Designing a minibinder against the immunity protein Imm1

The target is the immunity protein Imm1 from Corallococcus.

Target sequence: MRVISLSVDNRSGNRNREEETDEPTWEQVERAFQSLDARRHTMLTLEADEEDHGLIVGGGGGLYVVTVHRYPEIFTLTSAETDAGEAVRLTIGGQEGIFAKNLCVGVDQALLAMRRYFETCELERSMRWVAE

Starting binder sequence: MKITFNSPDIAVELEEKDDGVLVRPSVIGAGKLKEKEVIVPSFDDVKGFQEMTAEESKQTIEFKDGTKVIITFDKKTKELTIKKIPPKQ

This is the structural model for those sequences.
């Protein structure tokens, strides 16, 4: 199993022109992550060569939500042991929202999870994930 | 014409049809789910808002005429629901 596709949204109002790169290099993935600005580029997707298997990073400007979908399992990266009481405002997939604070991670955590997934299609086990 | 509102867990496609706009949610990475869909007159000035916890993802889509569509995904049961709330206070 390997990553075969990188996608980043490209928003203008309610319109999206997804930018897709086949067979991405890590440098292309890292650049795409750095482009996330919570406005034009708000969501990045890595797809594996197996159906319904991928990683999504949403957000920008230093705060992100990271999920891995491995049907039927869904994993969400956590920043802490317990839910924070206060929700965090982010823009993901072109829409504003509020997200549990413990699901919002910084640049270093997001990149580490992305790197592991890019290399192995597995979760970064040094960090905590909520599994559902 | 299509518009998408995506979150980490839910993809919502709004597609223009002959009799209005079809709102079709799906769960990201889940393949095909039994579709539930609603029709609204237009997606002009449409706005989305999302809420996410460890247990649930929710999207609220508000249309120009005041119609709201609420999509909820329960992450434990894998149940996706869609509810249309007509305009009026």
């Amino acid at each position: 199993m390997r990553v075969i596709s990188l996608s980043v949204d490209n928003r203008s109002g309610n319109r999206n022109r997804e930018e897709e790169t086949d067979e991405p290099t890590w440098e292309q993935v890292e650049r795409a992550f750095q482009s996330l600005d919570a406005r034009r580029h708000t969501m990045l997707t890595l797809e594996a060569d197996e159906e319904d298997h991928g990683l999504i990073v949403g957000g920008g400007g230093g705060l992100y939500v990271v999920t891995v979908h491995r049907y039927p399992e869904i994993f969400t990266l956590t920043s802490a042991e317990t839910d924070a009481g206060e929700a965090v405002r982010l823009t993901i997939g072109g829409q504003e929202g509020i997200f549990a604070k413990n699901l919002c991670v910084g640049v270093d955590q997001a990149l580490l999870a992305m790197r592991r997934y890019f290399e192995t299609c597995e979760l970064e086990r040094s960090m905590r994930w909520v599994a559902e | 014409m299509k518009i998408t509102f995506n979150s980490p867990d839910i993809a919502v496609e709004l597609e223009e049809k002959d009799d209005g706009v079809l709102v079709r949610p799906s769960v990201i990475g889940a393949g095909k789910l039994k579709e539930k869909e609603v029709i609204v007159p237009s997606f002009d000035d449409v706005k989305g808002f999302q809420e996410m916890t460890a247990e649930e993802s929710k999207q609220t889509i508000e249309f120009k005429d005041g119609t709201k569509v609420i999509i909820t995904f329960d992450k434990k049961t894998k149940e996706l629901t869609i509810k249309k709330i007509p305009p009026k206070q």

All structures and binding effects described here are computed, not measured.

Trial 1. M1E is worth a look, because it leaves predicted binding about where it was. Like the methionine at the binder's N-terminus, the glutamate only grazes the target's R15, although it also brushes N16 and R17. Binder K2 and T4 gain hydrogen bonds to this target loop, while binder G31 loses its bond to target D52. The parent sequence stays.

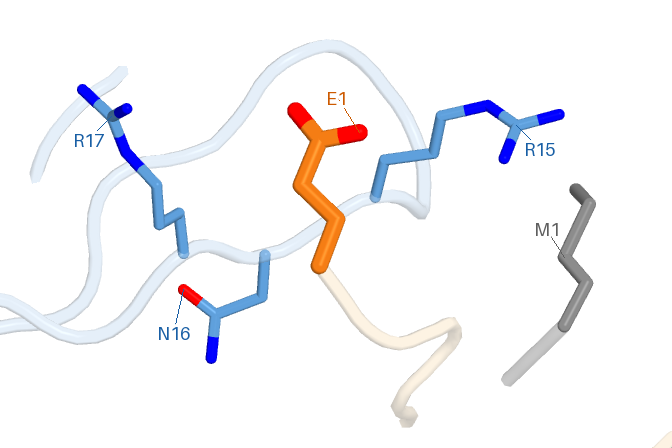
M1E beside target R15, N16 and R17, with the old binder overlaid on the new pose, the old side chain gray, the new one orange and target residues blue. These views use one predicted model apiece and draw its polar contacts as dashes; some don't hold up in repeat predictions, and the text doesn't count them.

Trial 2. Here's what A30R/E51N does to this binder: it keeps predicted affinity essentially unchanged. Loop residue A30 rests against target Y71, whereas the longer arginine hydrogen-bonds to the backbone of target E132. On strand 5, asparagine gives up most of the glutamate's packing against target I98. Gains and losses may cancel, and neither substitution is kept.

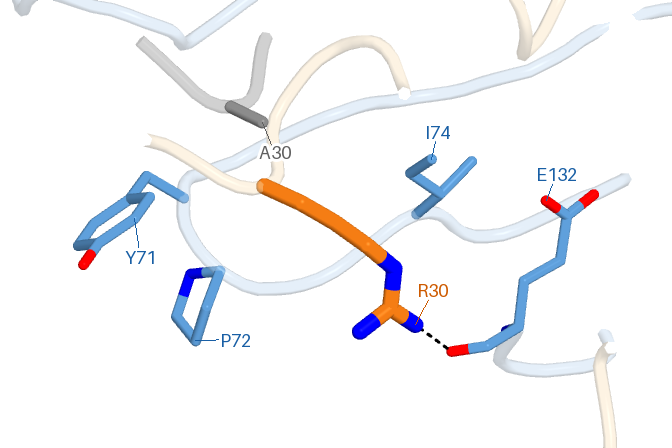
A30R with target Y71, P72, I74 and E132.

Trial 3. For the G31N/V46M variant, the computed affinity holds steady. Both positions lie in binder loops. N31 maintains the hydrogen bond to target D52 that glycine makes through its backbone, and M46 packs against target N14 in place of valine's backbone hydrogen bond. The larger side chains fit without evident benefit, so the parent sequence stays.

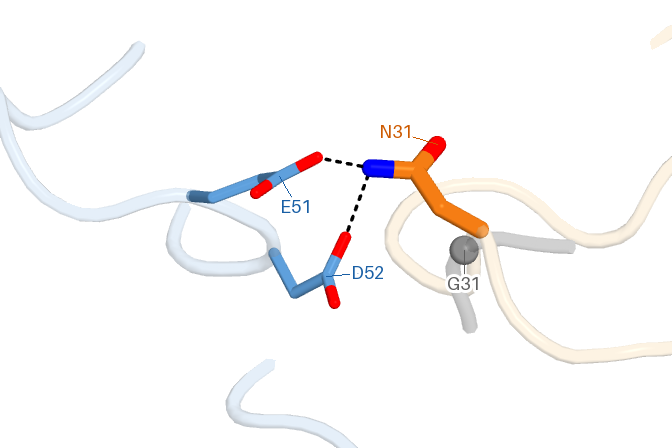
G31N with target E51 and D52.

Trial 4. F5Q/F49K merits a look, because it impairs predicted binding. Q5, on strand 1, still lies against target Q95 and adds a backbone hydrogen bond to it. On strand 5, F49 covers target E96, G97 and I98 and bonds to Q95 through its backbone, but lysine only skims Q95 and E96. A flexible, charged side chain probably replaces that flat ring poorly, although the substitutions are not tested separately. Both are dropped.

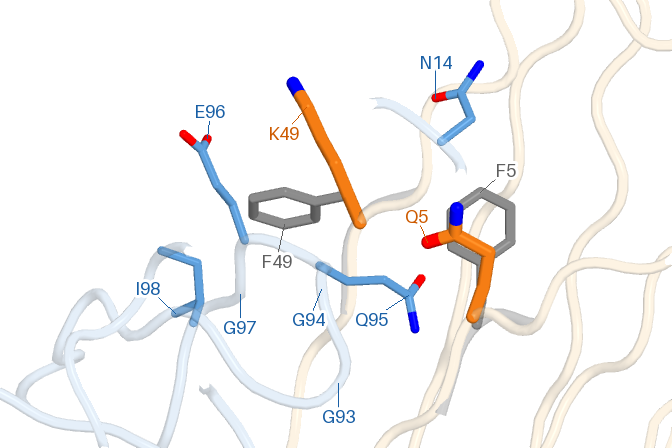
F5Q/F49K with target N14 and the stretch from G93 to I98.

Trial 5. Here's what G29E/K76R does: it lowers predicted affinity sharply. Loop residue G29 makes only glancing contacts, and glutamate there brings a negative charge close to target D52. In another binder loop, R76 loses the contact that lysine makes with target E132. Binder I28 also loses its packing on target I56 and its backbone hydrogen bond to H69. Repulsion may unsettle the loop around position 29, but either substitution could contribute, and both are discarded.

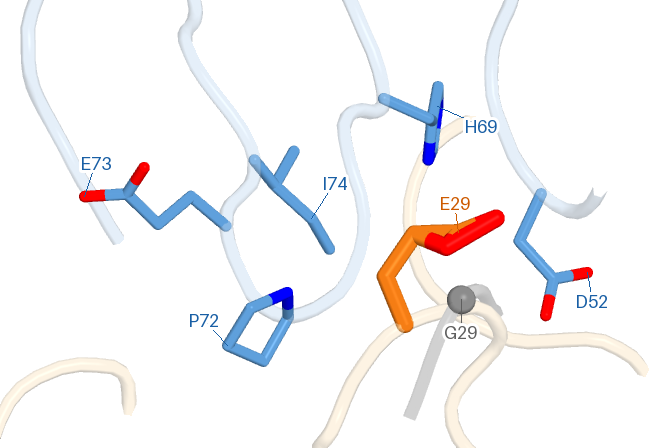
G29E with target D52, H69 and P72 to I74, the old binder overlaid on the new pose.

Trial 6. For the E55D variant, the modelled affinity hardly moves. E55 sits in a binder loop with no lasting target contact, while aspartate lies near the similarly charged target E132. Like charges evidently need not be costly, perhaps because this loop can keep them solvated. The parent sequence is retained.

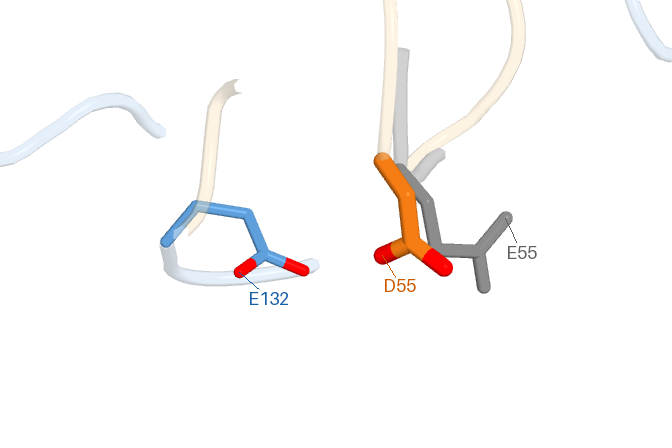
E55D with target E132.

Trial 7. K78Y deserves a look, because it weakens predicted binding. On strand 8, lysine lies along target P72 and I74 and hydrogen-bonds to the backbone of E132, the last residue of the target chain. Tyrosine keeps that packing and extends it to target Y71, but loses the hydrogen bond. The site seems to value a flexible, positively charged donor above extra aromatic surface, and K78 stays.

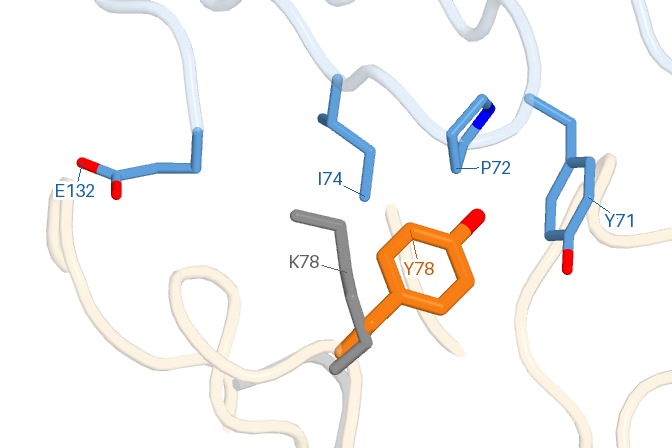
K78Y with target Y71, P72, I74 and E132.

Trial 8. Here's what M52S/K76N does: it greatly lowers predicted affinity. M52, on strand 5, fills a hydrophobic patch formed by target V65, F99 and L103 and pairs its backbone with I98 and A100. Small, polar serine retains only the contact with F99 and the pairing with I98. N76 loses touch with target E132, although binder K75 forms a salt bridge there, and binder P8 and I28 lose their hydrogen bonds to target H69. The exposed patch is a plausible cause, but K76 is replaced here as in trial 5, so its share remains open. Neither substitution is kept.

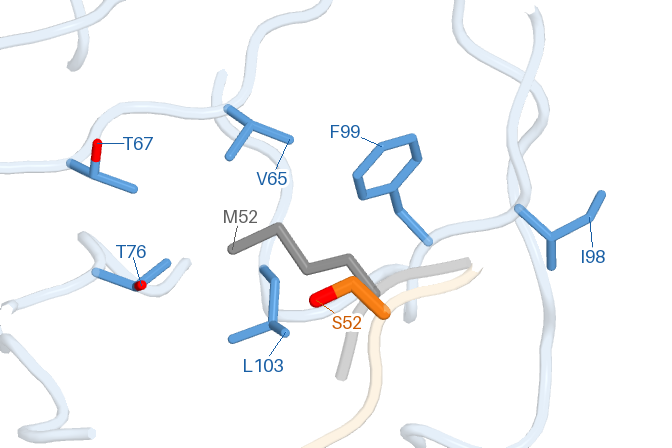
M52S with target V65, T67, T76, I98, F99 and L103.

Trial 9. For the I28M variant, the predicted affinity stays level. Methionine in this binder loop preserves the packing on target I56 and the backbone hydrogen bond to H69, though it no longer packs against the histidine. Either hydrophobic side chain appears to serve, and the parent sequence keeps I28.

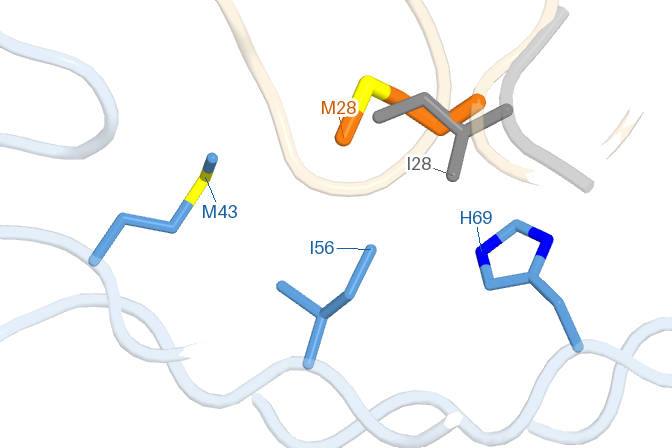
I28M with target M43, I56 and H69.

Trial 10. P25A is worth examining, because it improves predicted binding. Neither residue at this strand 3 position makes a lasting target contact. Elsewhere, binder V27 now packs against target Y71 and T4 gains a hydrogen bond to R11, while binder N6 and G31 lose bonds to target Q95 and D52. Alanine restores the backbone NH that proline lacks, which may let the strand settle and position nearby residues better. P25A enters the parent sequence.

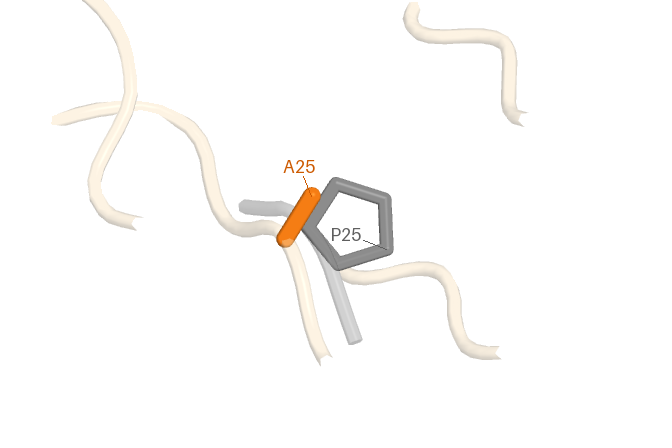
P25A, with no target residue close enough to draw.

Trial 11. Here's what D74N does to the new parent: it leaves computed affinity much the same. Neither side chain at this strand 7 position engages the target, which may be why removing the charge matters little. It is not carried forward.

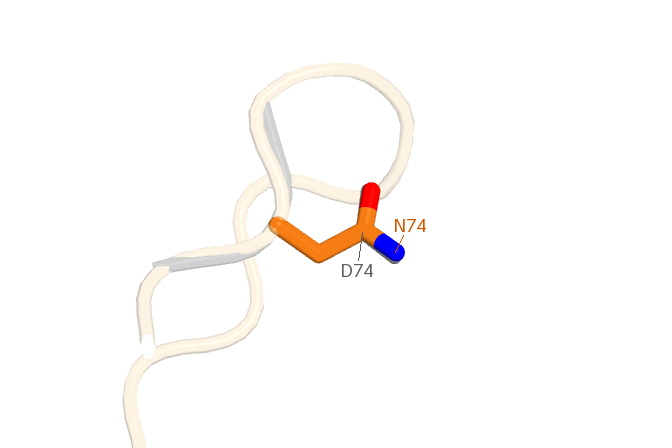
D74N, with no target residue near enough to show.

Trial 12. For the M1E/K17V variant, the predicted affinity improves. M1 has no stable target contact in this parent, whereas E1 packs against target R15, a suitable neighbor for an acidic side chain. Binder K2 and T4 pair their backbones with target N16 and N14, and binder N6 regains its bond to Q95. Loop position 17 stays clear of the target as either residue. Since M1E alone is neutral on the earlier parent in trial 1, the gain could depend on K17V or on the P25A background. Both substitutions join the parent sequence.

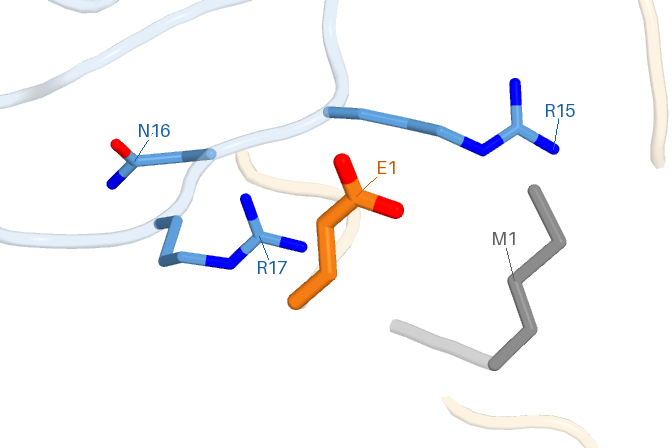
M1E with target R15, N16 and R17, the old binder overlaid on the new pose.

Trial 13. L33S/E37S is worth a look, because it barely shifts predicted binding. Neither position, in a loop and on strand 4 respectively, holds a target contact before or after. Binder K78 picks up packing against target Y71 without apparent benefit, and the parent sequence stays.

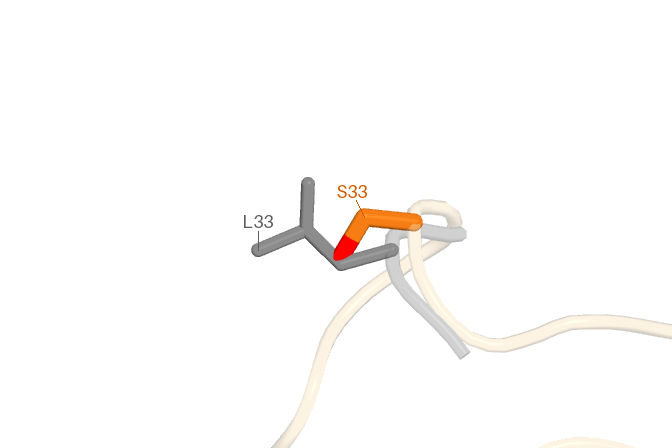
L33S, with no target residue close enough to draw.

Trial 14. Here's what D19E does: it keeps modelled affinity about the same. The substitution lengthens an acidic side chain in a binder loop, but neither version engages the target. D19 is retained.

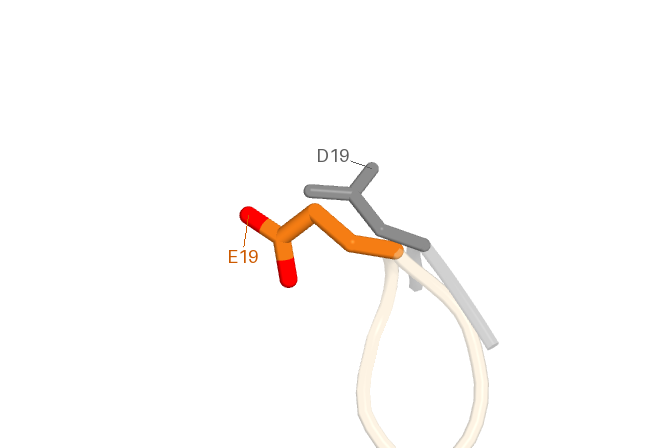
D19E, with no target residue near enough to show.

Trial 15. For the E62T variant, the predicted affinity holds steady. Threonine generally suits strands, but this strand 6 position has no lasting target contact with either residue. The substitution is not kept.

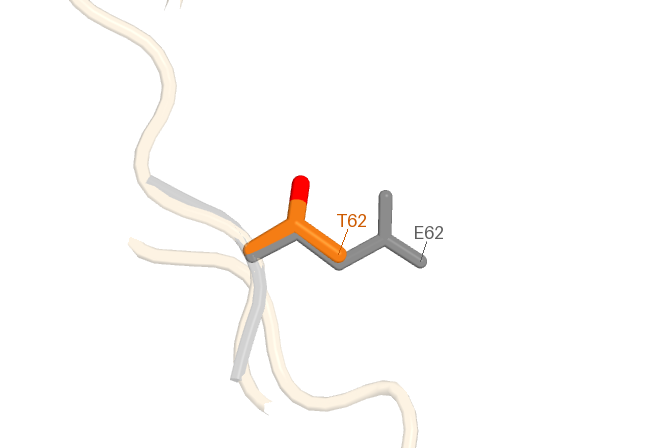
E62T, with no target residue close enough to draw.

Trial 16. E55D/D74N merits a look, because it makes little difference to predicted binding. In this parent, E55 already lies near target E132, and aspartate preserves that meeting of like charges. Binder position 74 remains out of contact. The pair behaves as each substitution does alone, and neither is adopted.

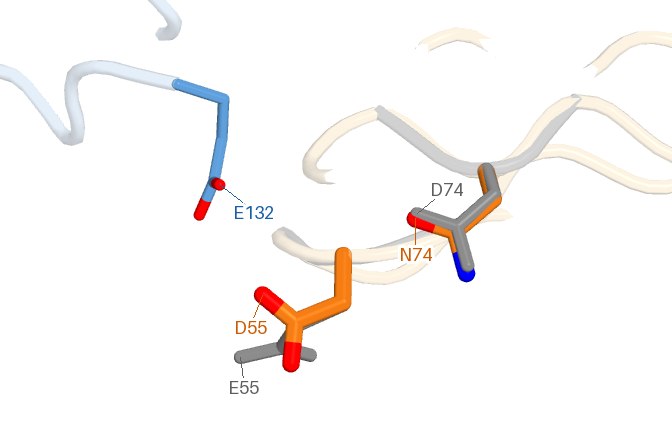
E55D/D74N with target E132.

The best design overall comes from trial 12. It carries M1E/K17V/P25A and is predicted to bind better than the starting design, with a confidently modelled interface.

Final binder sequence: EKITFNSPDIAVELEEVDDGVLVRASVIGAGKLKEKEVIVPSFDDVKGFQEMTAEESKQTIEFKDGTKVIITFDKKTKELTIKKIPPKQ

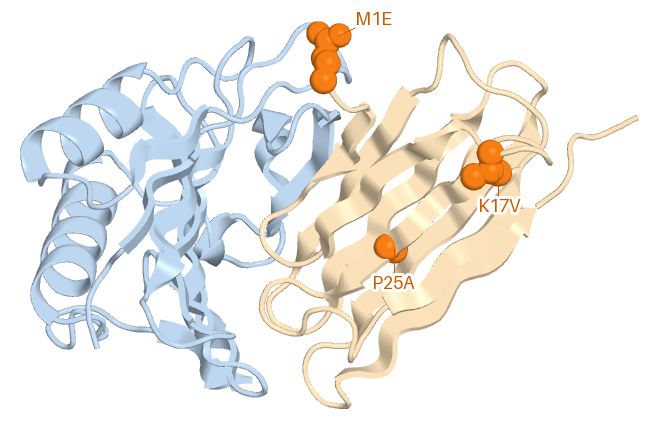
The final complex, with the target pale blue, the binder pale orange and side chains that differ from the start as orange spheres.

For this target, the predictions favor a binder whose strand 5 pairs with target E96 to A100. They support an aromatic ring at binder position 49, polar Q50 to hydrogen-bond with the backbone of target I92 and Q95, and a long hydrophobic side chain at 52 for target V65, F99 and L103. The evidence for F49 and M52 comes from paired substitutions, and Q50 is never varied.

Around that strand, the models favor a hydrophobic residue at binder position 28 against target I56, and lysine at 78 to reach the backbone of target E132. The best design also has N-terminal backbone pairing with target N14 and N16, E1 beside target R15, valine at 17, and alanine in place of proline at 25. The predictions argue against tyrosine at 78 and, less certainly, against losing the aromatic rings at 5 and 49, putting a small polar residue at 52, placing an acid at 29 beside target D52, or replacing K76.